Editing a minibinder against a STAS domain-containing protein

The target is a STAS domain-containing protein from an unclassified Neptuniibacter.

Target sequence: MIQTHLNQDNQELTISIGERFDYSIHKAFRDAYRDIKTPRTNIAINLSSTKFIDSSALGMLLIAKEHVENINGKVTLVRPSETALRILKLANFDQLFKVV

Starting binder sequence: SRSLIVRLIRLIIFFLRLLRSGKYDVFEVVEYFIEKLEKYAPDNELVREIFKMIRDDVEDIESEDDDEEDVREYFIDFFEALVSELAKEEDEDD

This is the structural model for those sequences.
């Protein structure tokens, strides 16, 4: 459901989200990054396989953003679908996160 | 506007204190926050998005059978993150 990969060459943790990004994965999502405390670690959230995203996921993204910024890293959203991008834009989240 | 953002921050901080106290039922606190949020600016886009985030959370949590302390921790983390972002919006609008 969630997969993680830490690239130590560039200090980037990739969290790959499955088909659904909603509250049902909140513990797994939090656990993916909660113990990362190395300064300047960045987090990439890979949404390339994600078909469904709701407002609960937007809250989870905010929580992750706060964690990463407290260690001076950045959160990037990777390859969101057109539908996910529309939801992000409606909430002005495209201005809060780098989207690639 | 700056005035709305300041009022939202104050409201959220009040509810953070209620959640952290451990004295109140988490769902009762969250539902009360939703009621207050609806009164501030029901047609405001930011308020509507905050309302949707919280309403979706309540609906999903009710179906997941999470224990109360996990739910309390989640809402504390959510409200803390929300205050942090709103405070940045206030600074940037200077």
């Amino acid at each position: 459901m969630i997969q993680t990969h830490l690239n130590q060459d560039n200090q980037e943790l990739t969290i790959s989200i499955g088909e659904r990004f909603d509250y049902s994965i909140h513990k797994a999502f939090r656990d993916a990054y909660r113990d990362i405390k190395t300064p300047r670690t960045n987090i990439a959230i890979n949404l390339s396989s994600t078909k469904f995203i709701d407002s609960s996921a937007l809250g989870m993204l905010l929580i992750a953003k706060e964690h990463v910024e407290n260690i001076n890293g950045k959160v990037t959203l990777v390859r969101p679908s057109e539908t996910a991008l529309r939801i992000l834009k409606l909430a002005n989240f495209d201005q809060l996160f780098k989207v690639v | 506007s700056r005035s709305l953002i300041v009022r939202l921050i104050r409201l959220i901080i009040f509810f953070l204190r209620l959640l952290r106290s451990g004295k109140y039922d988490v769902f009762e606190v969250v539902e009360y926050f939703i009621e207050k949020l609806e009164k501030y600016a029901p047609d405001n886009e930011l308020v509507r998005e905050i309302f949707k985030m919280i309403r979706d959370d309540v609906e999903d949590i009710e179906s997941e059978d999470d224990d109360e302390e996990d739910v309390r921790e989640y809402f504390i983390d959510f409200f803390e993150a929300l205050v942090s972002e709103l405070a940045k919006e206030e600074d940037e609008d200077d």

All structures and binding effects here are model predictions, so experiments might show something different.

1. The first step changes E to K at position 85 of the starting binder, our initial parent sequence. In helix 4, E85 rests on target L62 and forms a salt bridge with target K65, though it lies near the like-charged target E69. Predicted binding is down against the parent sequence, and the edit is dropped. The variant has no reliable bound arrangement, so losing the salt bridge is only a possible explanation.

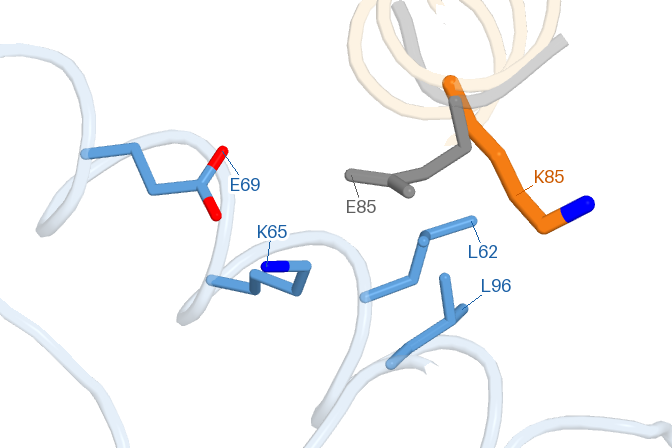
E to K at binder position 85, with the old side chain gray, the new one orange, and target L62, K65, E69 and L96 blue. Throughout, dashed lines are the polar contacts of just the one model drawn; the discussion ignores those that don't recur across predictions.

2. Next comes K to N at position 52, in helix 3, where the lysine only grazes target S55. Versus the parent sequence, this variant is probably an equally good binder, and it is not kept. Asparagine makes the same faint contact, suggesting that neither side chain contributes much.

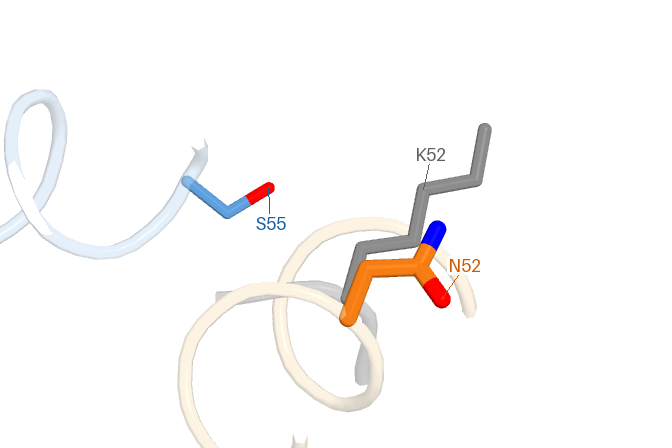
K to N at binder position 52, beside target S55.

3. Now we take Y to F at position 74, in helix 4, where the ring lies against target Y23 and I63. The edit is predicted to make the binder stickier, and it enters the parent sequence. Phenylalanine keeps both contacts, while binder D66 settles against target Y23. A ring without a hydroxyl may suit this largely nonpolar patch, although its own contacts do not explain the gain.

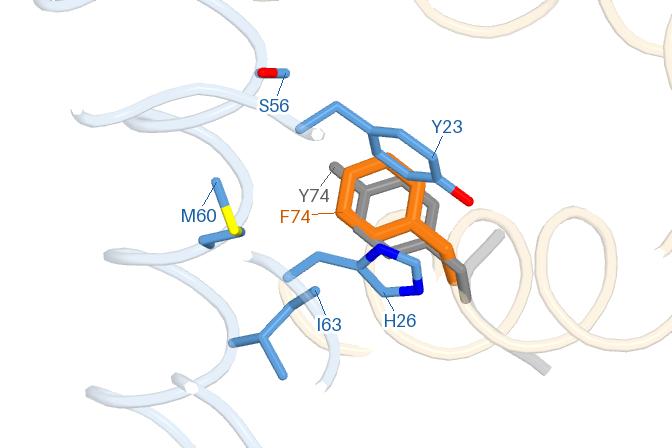
Y to F at binder position 74, among target Y23, H26, S56, M60 and I63.

4. This step pairs D to E at position 56 with D to I at position 60, both in helix 3. Binder D56 brushes target S55, and binder D60 sits near the negative charge of target D54. As modeled, the pair appears to enhance binding, and both edits carry forward. Binder E56 now leans on target S55, and binder I60 on target D54. Longer reach and relief of charge repulsion are plausible reasons, but we cannot divide the credit.

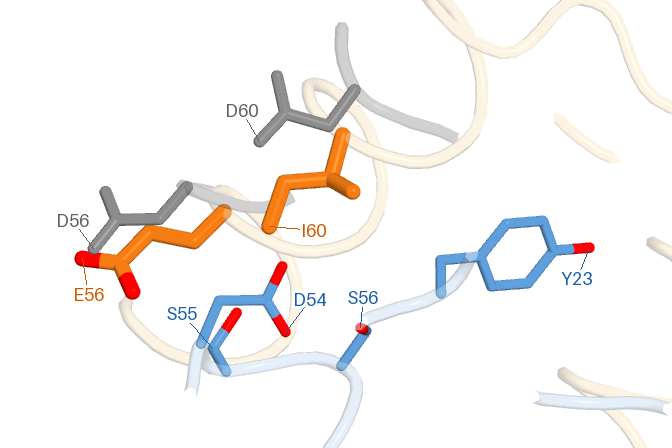
D to I at binder position 60 and D to E at position 56, with target Y23, D54, S55 and S56.

5. In the same helix, we change D to T at position 57. The aspartate hydrogen-bonds to target S55 and the backbone of target S56. Predicted binding is up sharply, and this becomes the parent sequence. Threonine bonds to the backbone of target S55 and rests against target S56. Binder E56 also gains a hydrogen bond to target S55, and binder I60 reaches target S56. A small, neutral residue offering both a hydroxyl and a methyl group probably lets this stretch fit more closely.

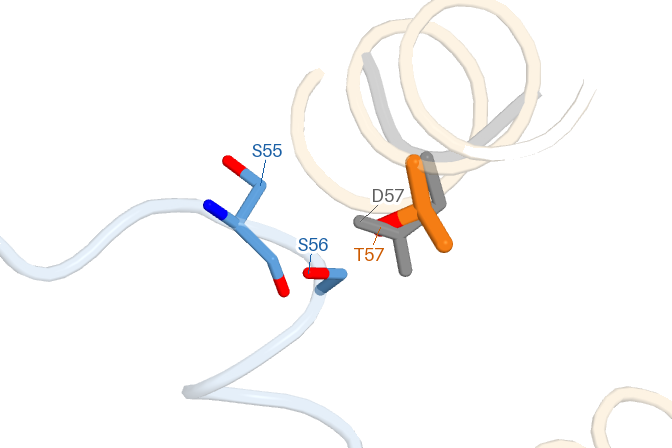
D to T at binder position 57, beside target S55 and S56.

6. Here the edits are E to N at position 49, in helix 3, and E to N at position 80, in helix 4. Binder E49 hydrogen-bonds to target N92, while binder E80 lies near the like-charged target E66. The variant probably binds as well as the parent sequence, which stays. Both asparagines only skim those partners. A lost bond may offset reduced repulsion, or neither may matter much.

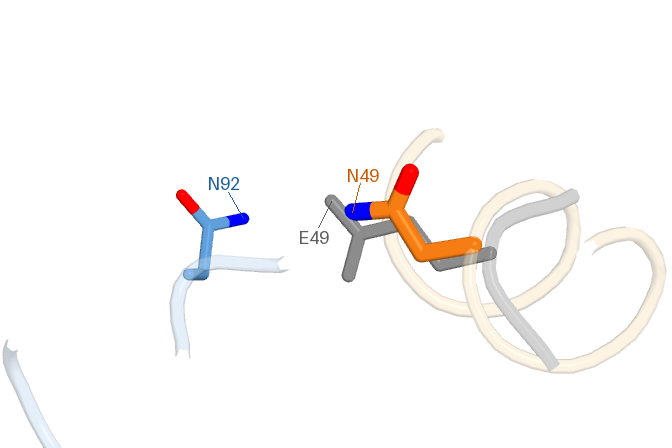
E to N at binder position 49, beside target N92.

7. Consider I to P at position 61, where the isoleucine in helix 3 meets target Y23. In the prediction, this renders the binder far less sticky, and it is discarded. Proline makes no lasting target contact, and binder T57 loses its hold on target S55 and S56. Because proline lacks the backbone hydrogen that a helix uses for bonding, it likely distorts this segment as well as removing a contact.

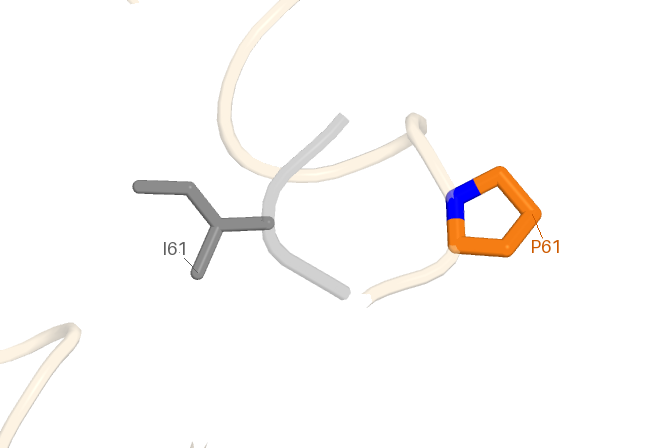
I to P at binder position 61, with the old binder laid onto the new pose and no target residue near enough to draw.

8. We now combine E to D at position 49 with E to R at position 85. The old residues supply a hydrogen bond to target N92 and a salt bridge to target K65, respectively. The modeled pair appears to leave binding about the same, and is not adopted. Binder D49 contacts target L90 and A91, binder R85 lies along target L62 and L96, and both hydrogen-bond to the backbone of target A91. These new interactions may compensate for those lost.

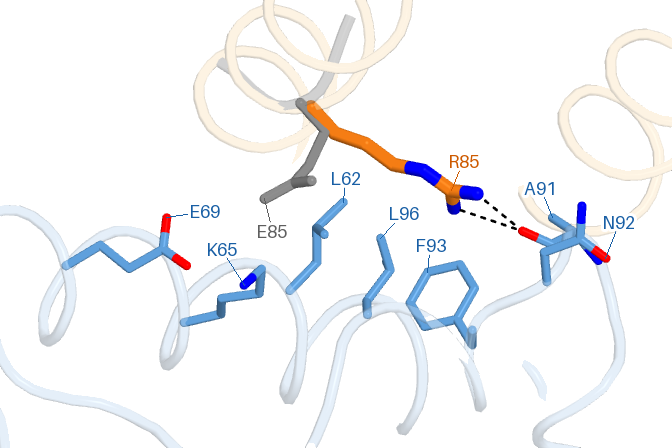
E to R at binder position 85, with target residues including L62, K65, A91 and L96.

9. Take D to N at position 70 together with E to K at position 85. In helix 4, binder D70 forms a salt bridge with target K27, as binder E85 does with target K65. Computed binding is down steeply, so the parent sequence stands. Binder N70 only grazes target Y23 and H26, and binder K85 touches target L96. Losing the salt bridges with little in return is the likely cost, though the share due to position 70 is uncertain.

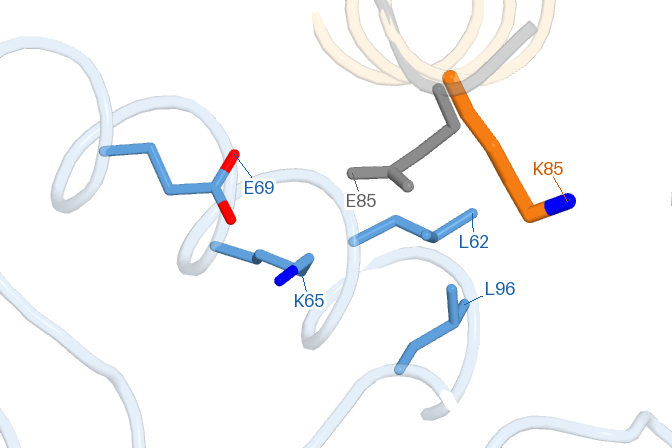
E to K at binder position 85, with target L62, K65, E69 and L96.

10. The next edits are E to M at position 64, in helix 3, and F to Y at position 74. Both old residues touch target Y23, and the phenylalanine also meets target M60 and I63. Versus the parent sequence, this is probably an equally good binder, and neither edit is kept. Methionine retains target Y23. Tyrosine gives up target M60 but hydrogen-bonds to the backbone of target S56. Given step 3, either the hydroxyl's cost depends on its surroundings or the methionine offsets it.

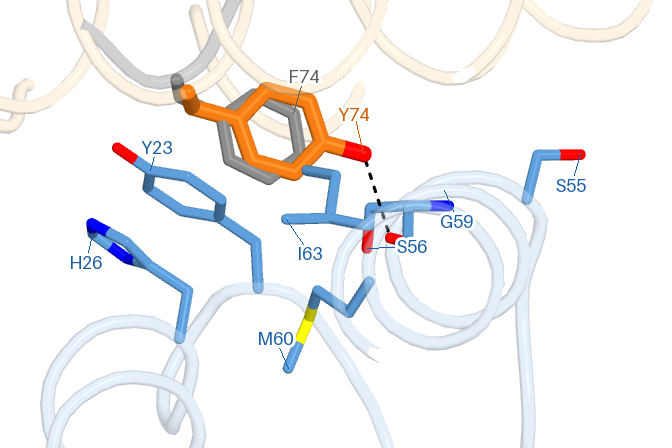
F to Y at binder position 74, with target residues including Y23, S56, M60 and I63.

11. We turn to A to G at position 81, where the alanine in helix 4 nestles against target L62 and I63. The edit is predicted to leave the binder less sticky, so alanine stays. Glycine makes only glancing contact with target L62 and E66. Although binder F78 and L82 now reach target L62, that apparently cannot make up for the missing methyl group. Glycine may also loosen the helix.

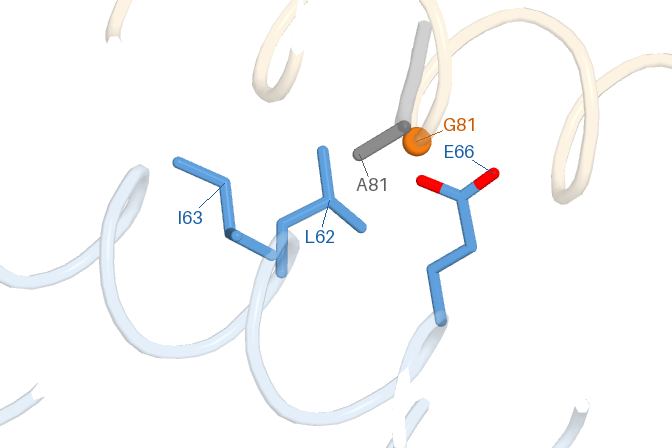
A to G at binder position 81, with target L62, I63 and E66.

12. Further along helix 4 come S to P at position 84 and E to A at position 85. The serine touches target E66, and the glutamate pairs with target K65. Modeled together, the edits appear to impair binding severely, and both are dropped. Proline has no stable target contact, and alanine scarcely reaches target L62 and L96. A disturbed helix and a missing salt bridge could each contribute.

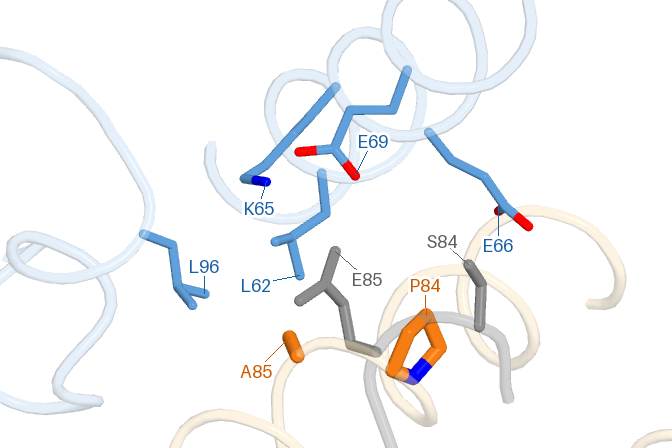
E to A at binder position 85 and S to P at position 84, with target L62, K65, E66, E69 and L96.

13. This step makes M to L at position 53, in helix 3, and F to L at position 78, in helix 4. The methionine contacts target L62, and the phenylalanine covers target G59. Predicted binding is up, and both edits join the parent sequence. Binder L53 now meets target S55, while binder L78 touches target I63 as well as G59. Leucine may fit better over the shallow surface that a glycine leaves, but either edit could be responsible.

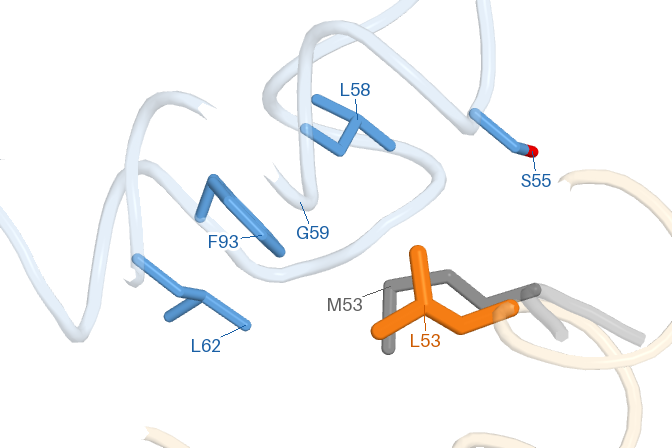
M to L at binder position 53, with target S55, L58, G59, L62 and F93.

14. Now we have F to L at position 74 and L to M at position 78. Binder F74 spans target Y23, M60 and I63, and binder L78 lies over target G59 and I63. The variant is probably a much weaker binder than the parent sequence, and is set aside. Binder M78 preserves its position's contacts, but binder L74 keeps only target Y23. That points toward the loss of the broad aromatic ring, without ruling out a cost from methionine.

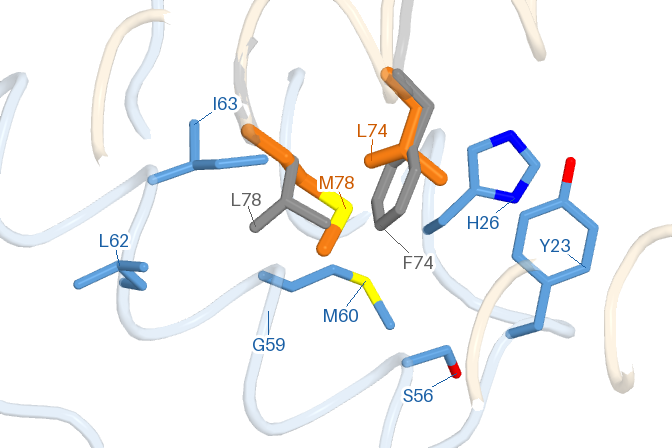
F to L at binder position 74 and L to M at position 78, with target residues including Y23, G59, M60 and I63.

15. Next is S to A at position 84, where the serine rests against target E66. The binder is expected to be no more or less sticky, and serine remains. Alanine only brushes target E66, so that contact seems dispensable. This suggests that any harm from proline in step 12 comes through the backbone.

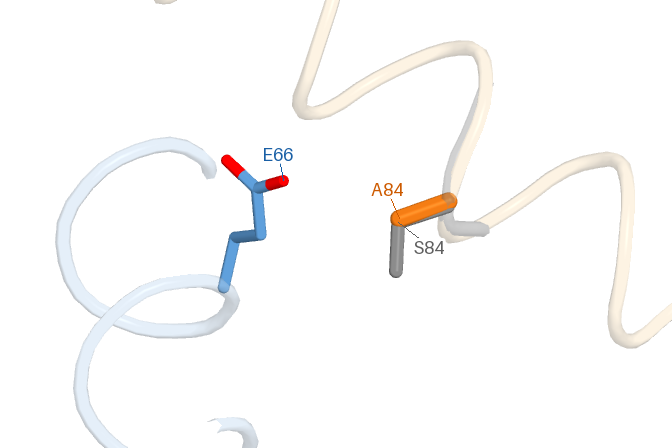
S to A at binder position 84, beside target E66.

16. In helix 2, we change V to A at position 30, where the valine has no persistent contact with the target. The modeled edit appears to leave binding unaffected, and is not carried forward. Alanine does not engage the target either, which probably explains the result.

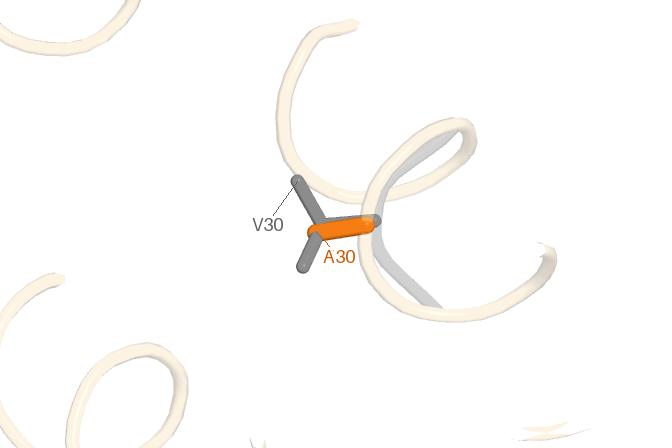
V to A at binder position 30, with no target residue near enough to draw.

17. Back in helix 4, the edits are E to M at position 73 and D to E at position 77. Binder E73 forms a salt bridge with target R30, and binder D77 touches target I63. Predicted binding is flat, and the parent sequence is unchanged. Binder M73 loses touch with the target, while binder E77 still meets target I63. The bridge seems to add little, perhaps because water competes for those charges.

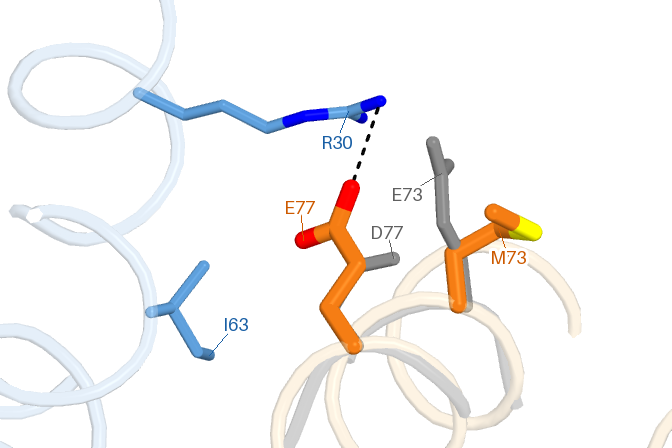
D to E at binder position 77 and E to M at position 73, with target R30 and I63.

18. Here we pair I to V at position 61 with E to R at position 80. The isoleucine contacts target Y23, and the glutamate sits near the like-charged target E66. Versus the parent sequence, the variant is probably an equally good binder, and it is not kept. Valine holds on to target Y23, and arginine forms a salt bridge with target E66, which binder S84 no longer touches. The new bridge may be worth little, or small losses may cancel it.

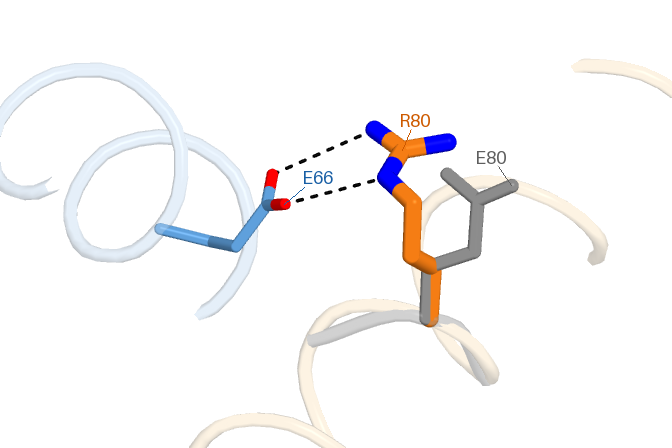
E to R at binder position 80, beside target E66.

The best design overall comes from step 13, and it is predicted to bind far better than the start, with a confidently modeled interface. It carries M to L at position 53, D to E at 56, D to T at 57, D to I at 60, Y to F at 74 and F to L at 78.

Final binder sequence: SRSLIVRLIRLIIFFLRLLRSGKYDVFEVVEYFIEKLEKYAPDNELVREIFKLIRETVEIIESEDDDEEDVREFFIDLFEALVSELAKEEDEDD

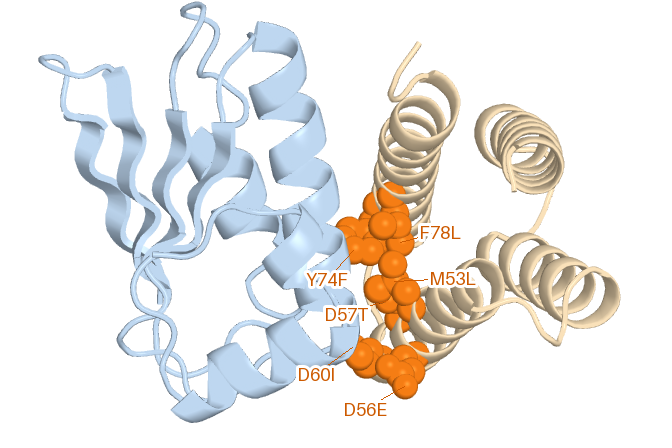
The whole final complex, with the target pale blue, the binder pale orange, and side chains that differ from the start as orange spheres.

So what does this target want? The predictions favor a nonpolar center on binder helix 4, facing target Y23, G59, M60, L62 and I63. That means an aromatic ring at binder position 74, alanine over glycine at 81, and leucine at 78, introduced together with leucine at 53. Along helix 3, they favor threonine at 57 against target S55 and S56, the largest gain from a lone edit. Around it go glutamate at 56 and isoleucine at 60, favored as a pair, and a branched nonpolar residue at 61 against target Y23.

At the edges, the predictions favor keeping binder D70 and E85 opposite target K27 and K65, although arginine at 85 is tolerated alongside aspartate at 49. Binder positions 30, 52, 73 and 80 look more forgiving. The things to avoid are proline in the contacting helices, an aspartate-rich stretch facing target D54 to S56, stripping side-chain contacts from the nonpolar center, and giving up the salt bridges at binder positions 70 and 85 without enough new contact to replace them.